An arginine stands at one end of a largely hydrophobic helical face on the target, a phage protein. That face and a neighbouring patch of strands and loops form the site for a 94-residue helical minibinder. All structures and effects described here come from computational prediction, and no binding was measured.

Target sequence: MVNIKIVRGYYLTGLGQEPLAYYFKITEDFPEFRTIKAGDVALTFYQNGEAITSIPALIRVDGVIELEKQVLEFLKSEKKDHFPMLPLVGVYEHFDPLRFNTMMTVFEGLKAEIKCLAKVNYVQGDLFEFIQGGEG

Starting binder: SNELIDIARSQLKKLEDELESLSKEELKQFADKAIAVLQFAKQVLLFSGGEEEDEEEEEEFIEEIKEAFKKIIEKMKKNNPEALEKFEDQLDKL

Predicted complex (target, then binder):
């Protein structure tokens, strides 16, 4: 019989995490089955209350449900609600605050460049049309 | 250590491939997907790597993000300004 654990987690966002917890299923063939714990960062797929997607996303693990009675209640609820619990793909253990801060600065720069393309090209689009044709 | 970057690159490539075949009407819904991929790319940058070998791969990845989103923005601006507005609003929240 395959052992199952239920993992409670929150999807990470750029400014924090989503406030709603989600539940995930893992089985013994998941490499981190024995070691996964609260505080871990895990890879899964994005979902919300209406849809499940194939877009990768990270969660922060909040807890691991291992007691057989509790696991069975989650499986019963899954079957009743017809909304499957997603699997986890992998677990990440390392968090480096210095790297995190550096990469936040890098991403804010990237975001600013992308925003510039949206706005500057719009204004330059008018200039571009003027230069290209004078009438068009 | 590079598995997440490779996954994110795959997502960018899929996004670029989809962009080529989208109609103007599809661009507004596509904005949601583009933001979701960019959000995942952000998470990958924040939470993955740290090895010296990863630094070059990260720099390449950042440039790939810029190039992909340049193409997306140009198509939205030309074909569906409402999709661009939606994208910009969501980008501000990232």
């Amino acid at each position: 019989m395959v052992n199952i654990k239920i993992v409670r987690g929150y999807y990470l966002t750029g400014l924090g995490q989503e406030p709603l917890a989600y539940y995930f299923k893992i089985t013994e063939d998941f490499p981190e089955f024995r070691t996964i714990k609260a505080g871990d960062v895990a890879l899964t797929f994005y979902q919300n209350g209406e849809a499940i997607t194939s877009i990768p996303a990270l969660i922060r693990v909040d807890g691991v449900i291992e007691l057989e009675k509790q696991v069975l209640e989650f499986l019963k609820s899954e079957k009743k609600d017809h909304f499957p619990m997603l699997p986890l793909v992998g677990v990440y253990e390392h968090f480096d605050p210095l790297r995190f801060n550096t990469m936040m600065t890098v991403f804010e720069g990237l975001k600013a460049e992308i925003k510039c393309l949206a706005k500057v090209n719009y204004v330059q689009g008018d200039l571009f049309e003027f230069i290209q044709g004078g009438e068009g | 250590s590079n598995e997440l970057i490779d996954i994110a690159r795959s997502q960018l490539k899929k996004l670029e491939d989809e962009l080529e075949s989208l109609s103007k009407e599809e661009l507004k819904q596509f904005a949601d997907k583009a933001i979701a991929v960019l959000q995942f790319a952000k998470q990958v940058l924040l939470f993955s790597g740290g090895e010296e070998e990863d630094e070059e791969e990260e720099e390449e990845f950042i440039e790939e993000i810029k190039e992909a989103f340049k193409k997306i923005i140009e198509k939205m601006k030309k074909n569906n300004p409402e999709a661009l507005e939606k994208f910009e609003d969501q980008l501000d929240k990232l």

The binder's second helix lies across both parts of the site. Its first helix meets the target's strands, while its third and fourth cover the helical face. Each design adds mutations to the running best, initially the starting binder, and is compared with it.

L46G, in the binder's second helix, is predicted to improve binding and becomes the running best. The leucine sits against target F100, M103 and M104, which glycine only grazes, and binder F47 now reaches target Y92. Removing the side chain may let the helix settle more comfortably against the target.

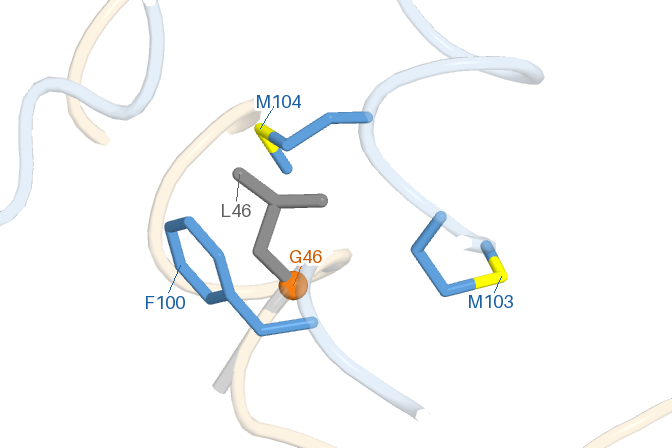
L46G beside target F100, M103 and M104, with the old side chain in gray, the new one in orange and target residues in blue. Only one of the repeated predictions is pictured each time, with dashes for its possible hydrogen bonds; the text follows the consensus of the predictions, so the two can differ.

I65L, in the third helix, is predicted to impair binding and is dropped. Both side chains touch target L110, and binder K77 loses its contact with target Y122. Isoleucine's shape may fit better, although the contacts offer little explanation.

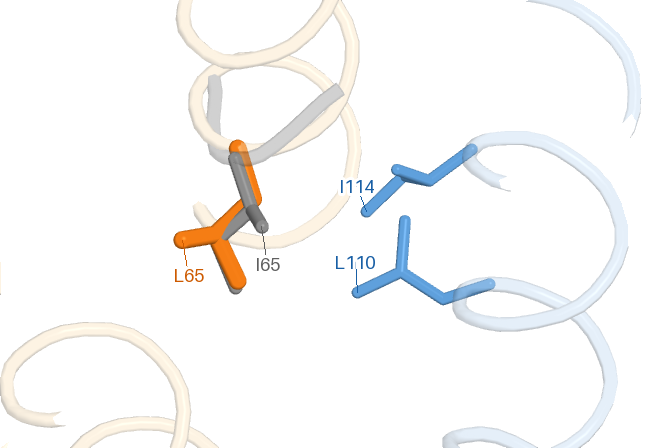
I65L with target L110 and I114.

With Q11P, in the first helix, binding is predicted to be severely impaired. Proline keeps the contact with target P56, but binder I7 slips off that residue and binder E3 loses its hydrogen bond to target Y92. Proline lacks a backbone amide hydrogen and probably distorts the helix.

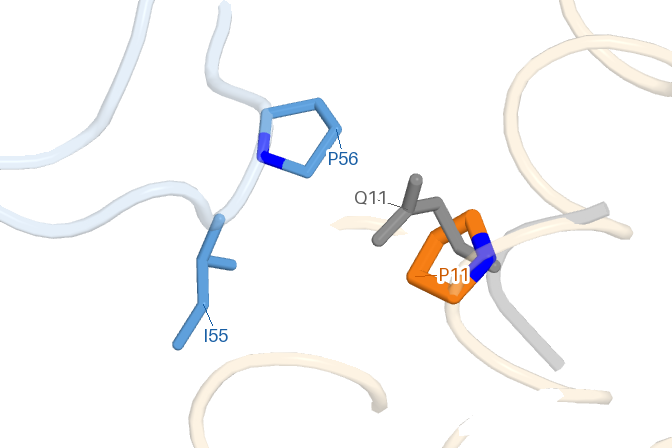
Q11P with target I55 and P56.

G46Q is predicted to impair binding greatly. Glutamine restores contact with target F100 and M104, while binder Q43 trades its hydrogen bond to the target L12 backbone for one to T13. As with leucine, a side chain here seems to crowd the second helix, so glycine stays.

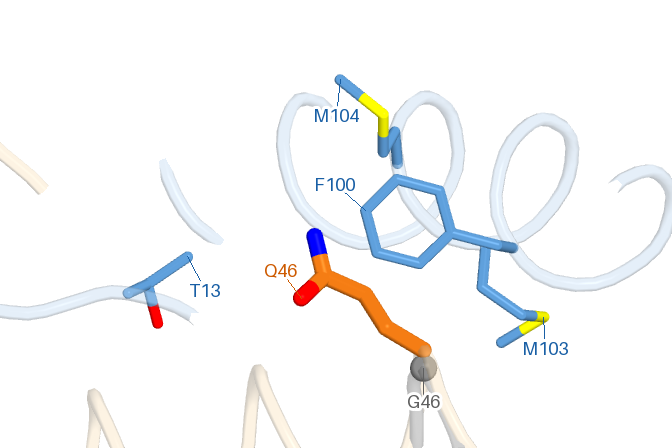
G46Q with target T13, F100, M103 and M104.

A large impairment of binding is predicted for L4M+E74Y. In the first helix, methionine retains target Y92 but exchanges L58 for L43, and the hydrogen bond from binder E3 disappears. Position 74, in the third helix, has no lasting target contact in either form. The lost contacts point toward L4M, but the mutations are not separated.

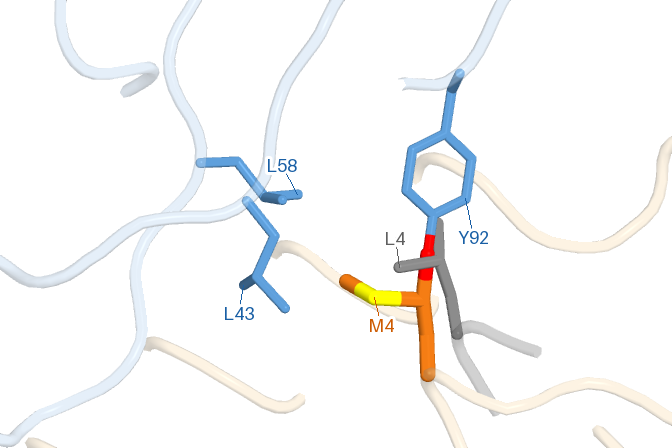
L4M with target L43, L58 and Y92.

K33Q+L94F is predicted to impair binding and is also set aside. Glutamine in the second helix only brushes target I55, on which the lysine rests. Phenylalanine at the binder's C-terminus keeps target F107, but binder residues 92 and 94 lose their backbone hydrogen bonds to target K111. Either change could be responsible.

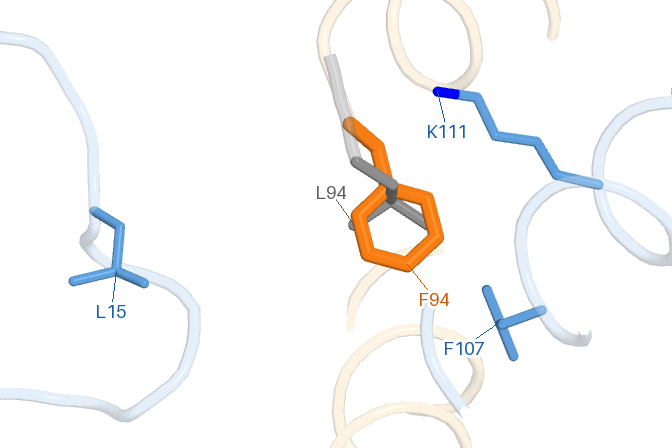
L94F with target L15, F107 and K111.

For K33R+Q43T, both in the second helix, the prediction is strongly impaired binding. Arginine lets go of target I55. Binder Q43 hydrogen-bonds to the backbones of target L12 and L58, whereas threonine retains only the bond to L12. It is probably too short to bridge them, though K33R may contribute.

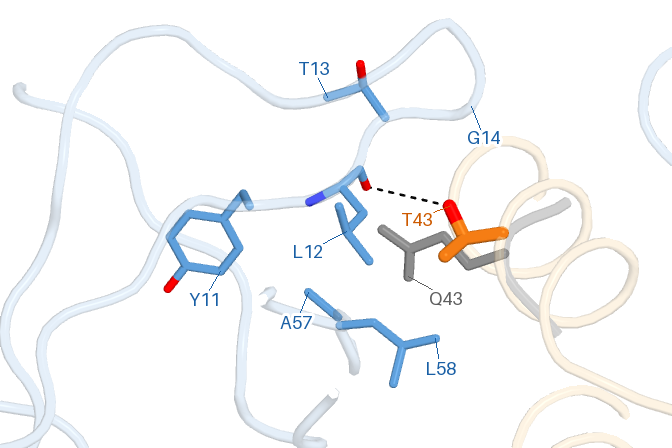
Q43T with target L12, T13, A57 and L58.

E3Q+F47D is predicted to impair binding drastically, leaving no reliable bound arrangement. In the running best, binder E3 hydrogen-bonds to target Y92, and binder F47 nestles among target V41, L58, Y92 and F95. Burying a carboxylate in that hydrophobic pocket would be costly, although E3Q cannot be excluded as a cause.

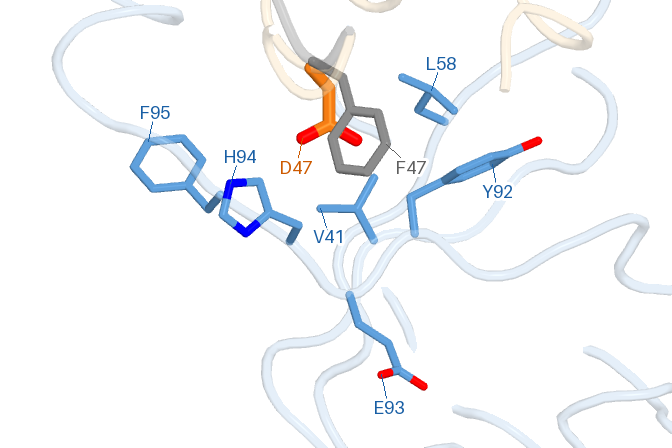
F47D with target V41, L58, Y92 and F95.

Binding is likewise predicted to be heavily impaired by F47H+E88D, and the binder's placement is uncertain. Histidine is smaller and more polar than the phenylalanine it replaces. In the fourth helix, aspartate shortens a side chain that touches target A118 and forms a salt bridge with K119. Both changes could matter, and neither is kept.

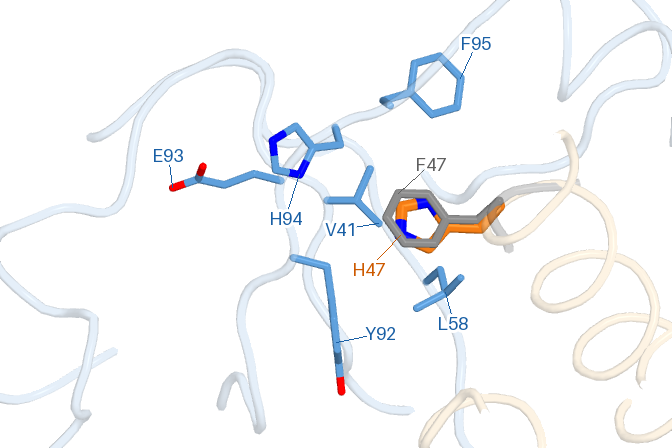
F47H, laid onto the earlier design's pose, with target V41, L58, Y92 and F95.

A36H+E59K is predicted to improve binding, and both mutations enter the running best. In the second helix, histidine keeps alanine's contact with target I55 and extends to target Y46, while binder K33 leaves I55. Position 59, in the third helix, makes no persistent target contact before or after. The ring's added coverage is a plausible explanation, though the charge reversal may help indirectly.

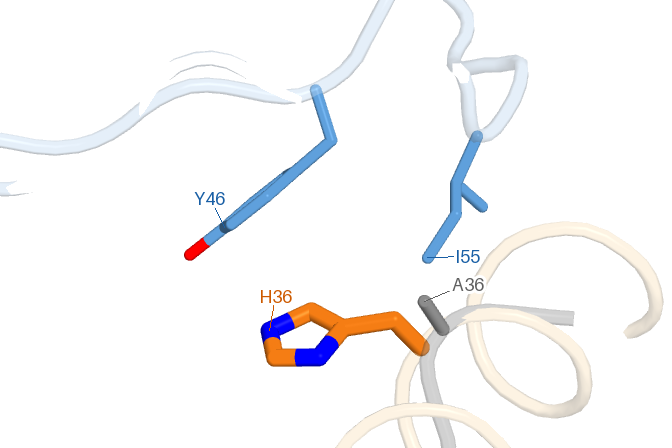
A36H with target Y46 and I55.

Improved binding is predicted for L45I+F47Y, which becomes the running best. Isoleucine, like leucine, touches target M103. Tyrosine stays among target V41, Y92 and F95 and adds a hydrogen bond to the target E93 backbone, presumably through its hydroxyl. Its own backbone bonds to target R99, whose salt bridge passes from binder E58 to E51. These bonds suggest that tyrosine drives the gain, but it is not tested alone.

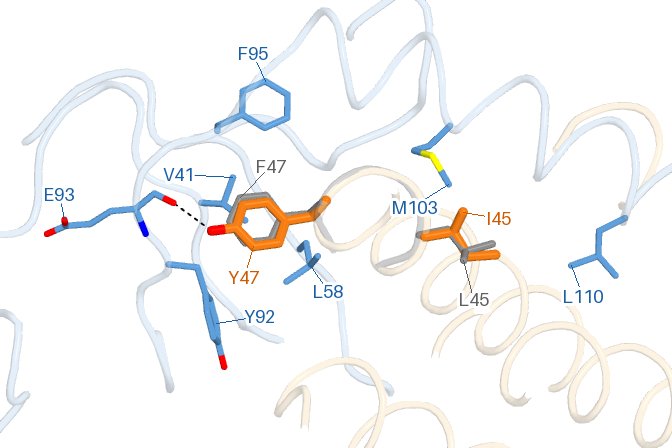
L45I+F47Y with target V41, Y92, E93, F95 and M103.

V37T+F40M, in the second helix, is predicted to impair binding sharply. Binder V37 only skims target I55, but F40 lies against target L43, P56, A57 and L58. Neither replacement holds a target contact, the binder shifts, and first-helix contacts are lost. The rigid ring probably anchors this side of the interface, although V37T may share the blame.

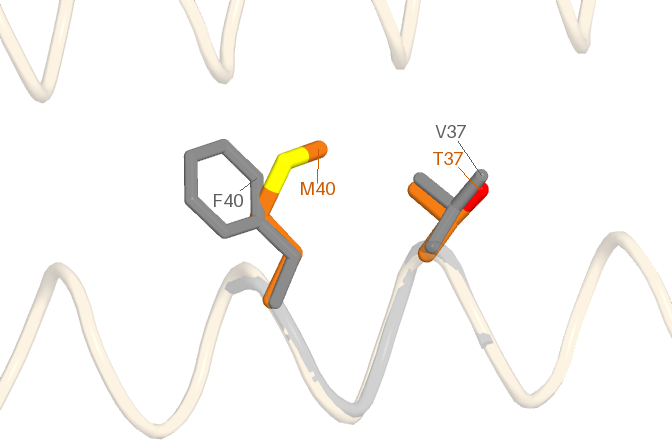
V37T+F40M, with the old binder laid onto the new pose and no target residue close enough to be drawn.

With G46M+Y47F, a major impairment of binding is predicted. Methionine presses on target F100, M103 and M104, and phenylalanine gives up tyrosine's hydrogen bonds to target E93 and R99. The result fits the apparent crowding by leucine and glutamine at binder position 46, but the lost bonds may also count.

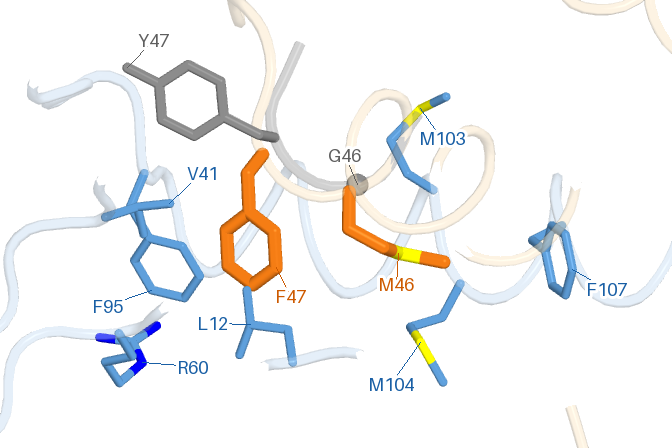
G46M+Y47F with target L12, V41, F95, M103 and M104.

K33L+L91Y is predicted to impair binding severely, with no dependable placement of the binder. Binder K33 is by now marginal to the interface, whereas L91, in the fourth helix, fits against target K111, I114 and K115. Tyrosine may be too bulky there, though the pair leaves the cause open.

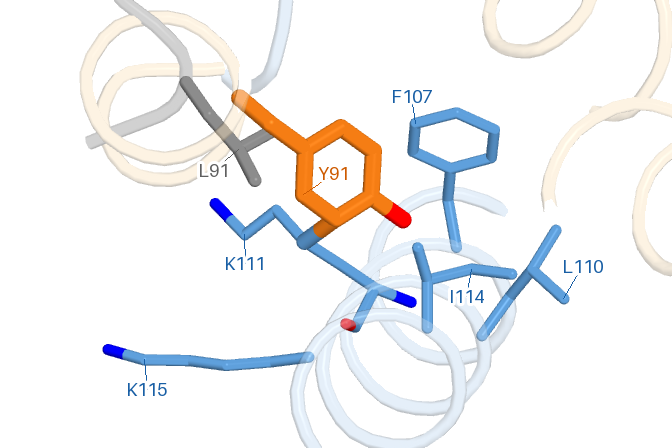
L91Y with target K111, I114 and K115.

K42L, in the second helix, is predicted to impair binding substantially. Lysine lies along target M104 and F107. Leucine keeps F107 but exchanges M104 for L110, and binder L38 loses its own contact with F107. A long, unbranched chain appears to suit this spot better than a branched one, despite the hydrophobic surroundings.

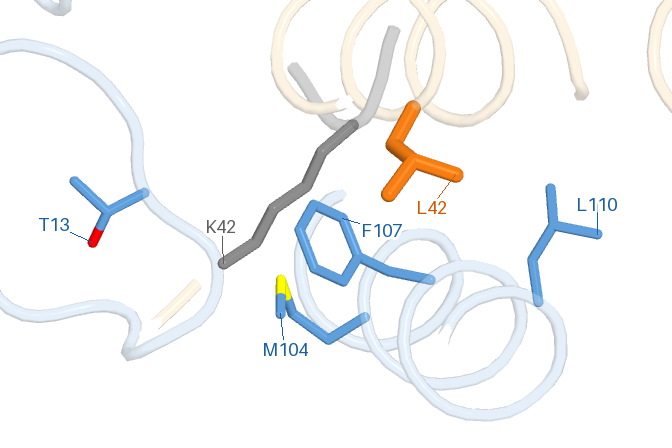
K42L with target M104, F107 and L110.

L4M+L91R is predicted to impair binding greatly and yields no trustworthy complex. It replaces binder L4, which contacts target L43, L58 and Y92, and puts a positive charge beside target K111 and K115. Repulsion or poor fit at binder position 91 is plausible, but L4M also appears in an earlier, much poorer design.

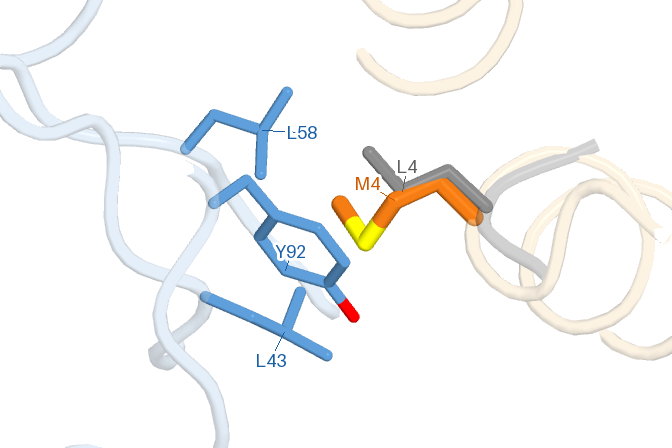
L4M, laid onto the earlier design's pose, with target L43, L58 and Y92.

The best design overall carries A36H+L45I+L46G+F47Y+E59K. It is predicted to bind far better than the starting binder, and its interface is modelled with confidence.

Final binder: SNELIDIARSQLKKLEDELESLSKEELKQFADKAIHVLQFAKQVIGYSGGEEEDEEEEKEFIEEIKEAFKKIIEKMKKNNPEALEKFEDQLDKL

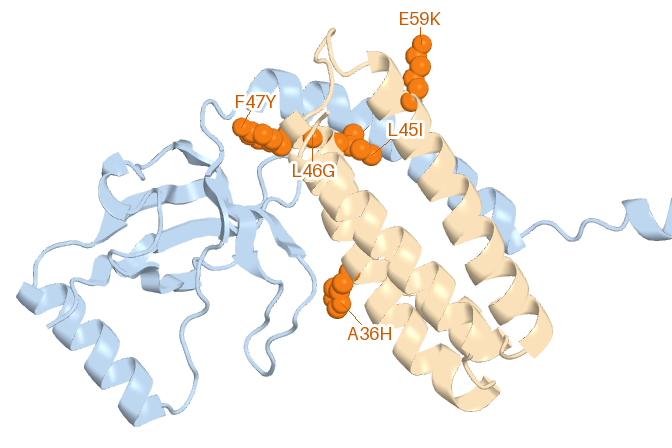
The final complex, with the target in pale blue, the binder in pale orange and side chains that differ from the start as orange spheres.

The predictions favor a binder anchored by its second helix. There, F40 covers target L43 and P56 to L58, Q43 bridges the target L12 and L58 backbones, and Y47 combines hydrophobic contact with a hydrogen bond to target E93. Histidine at binder position 36 reaches target Y46. Single mutations give the clearest support, favoring glycine at binder position 46, lysine at 42 and isoleucine at 65, while most other preferences rest on paired changes.

On the flanks, the models favor leucine at binder positions 4 and 91. Binder L38, F69, I73 and F87 surround target I114, and binder E51, E88 and D92 pair with target R99, K119 and K115, although these roles are read mainly from the structures. The predictions argue against proline within the first helix, larger residues at binder position 46, a shorter side chain at 43, aspartate or histidine at 47, and bulk or positive charge at 91.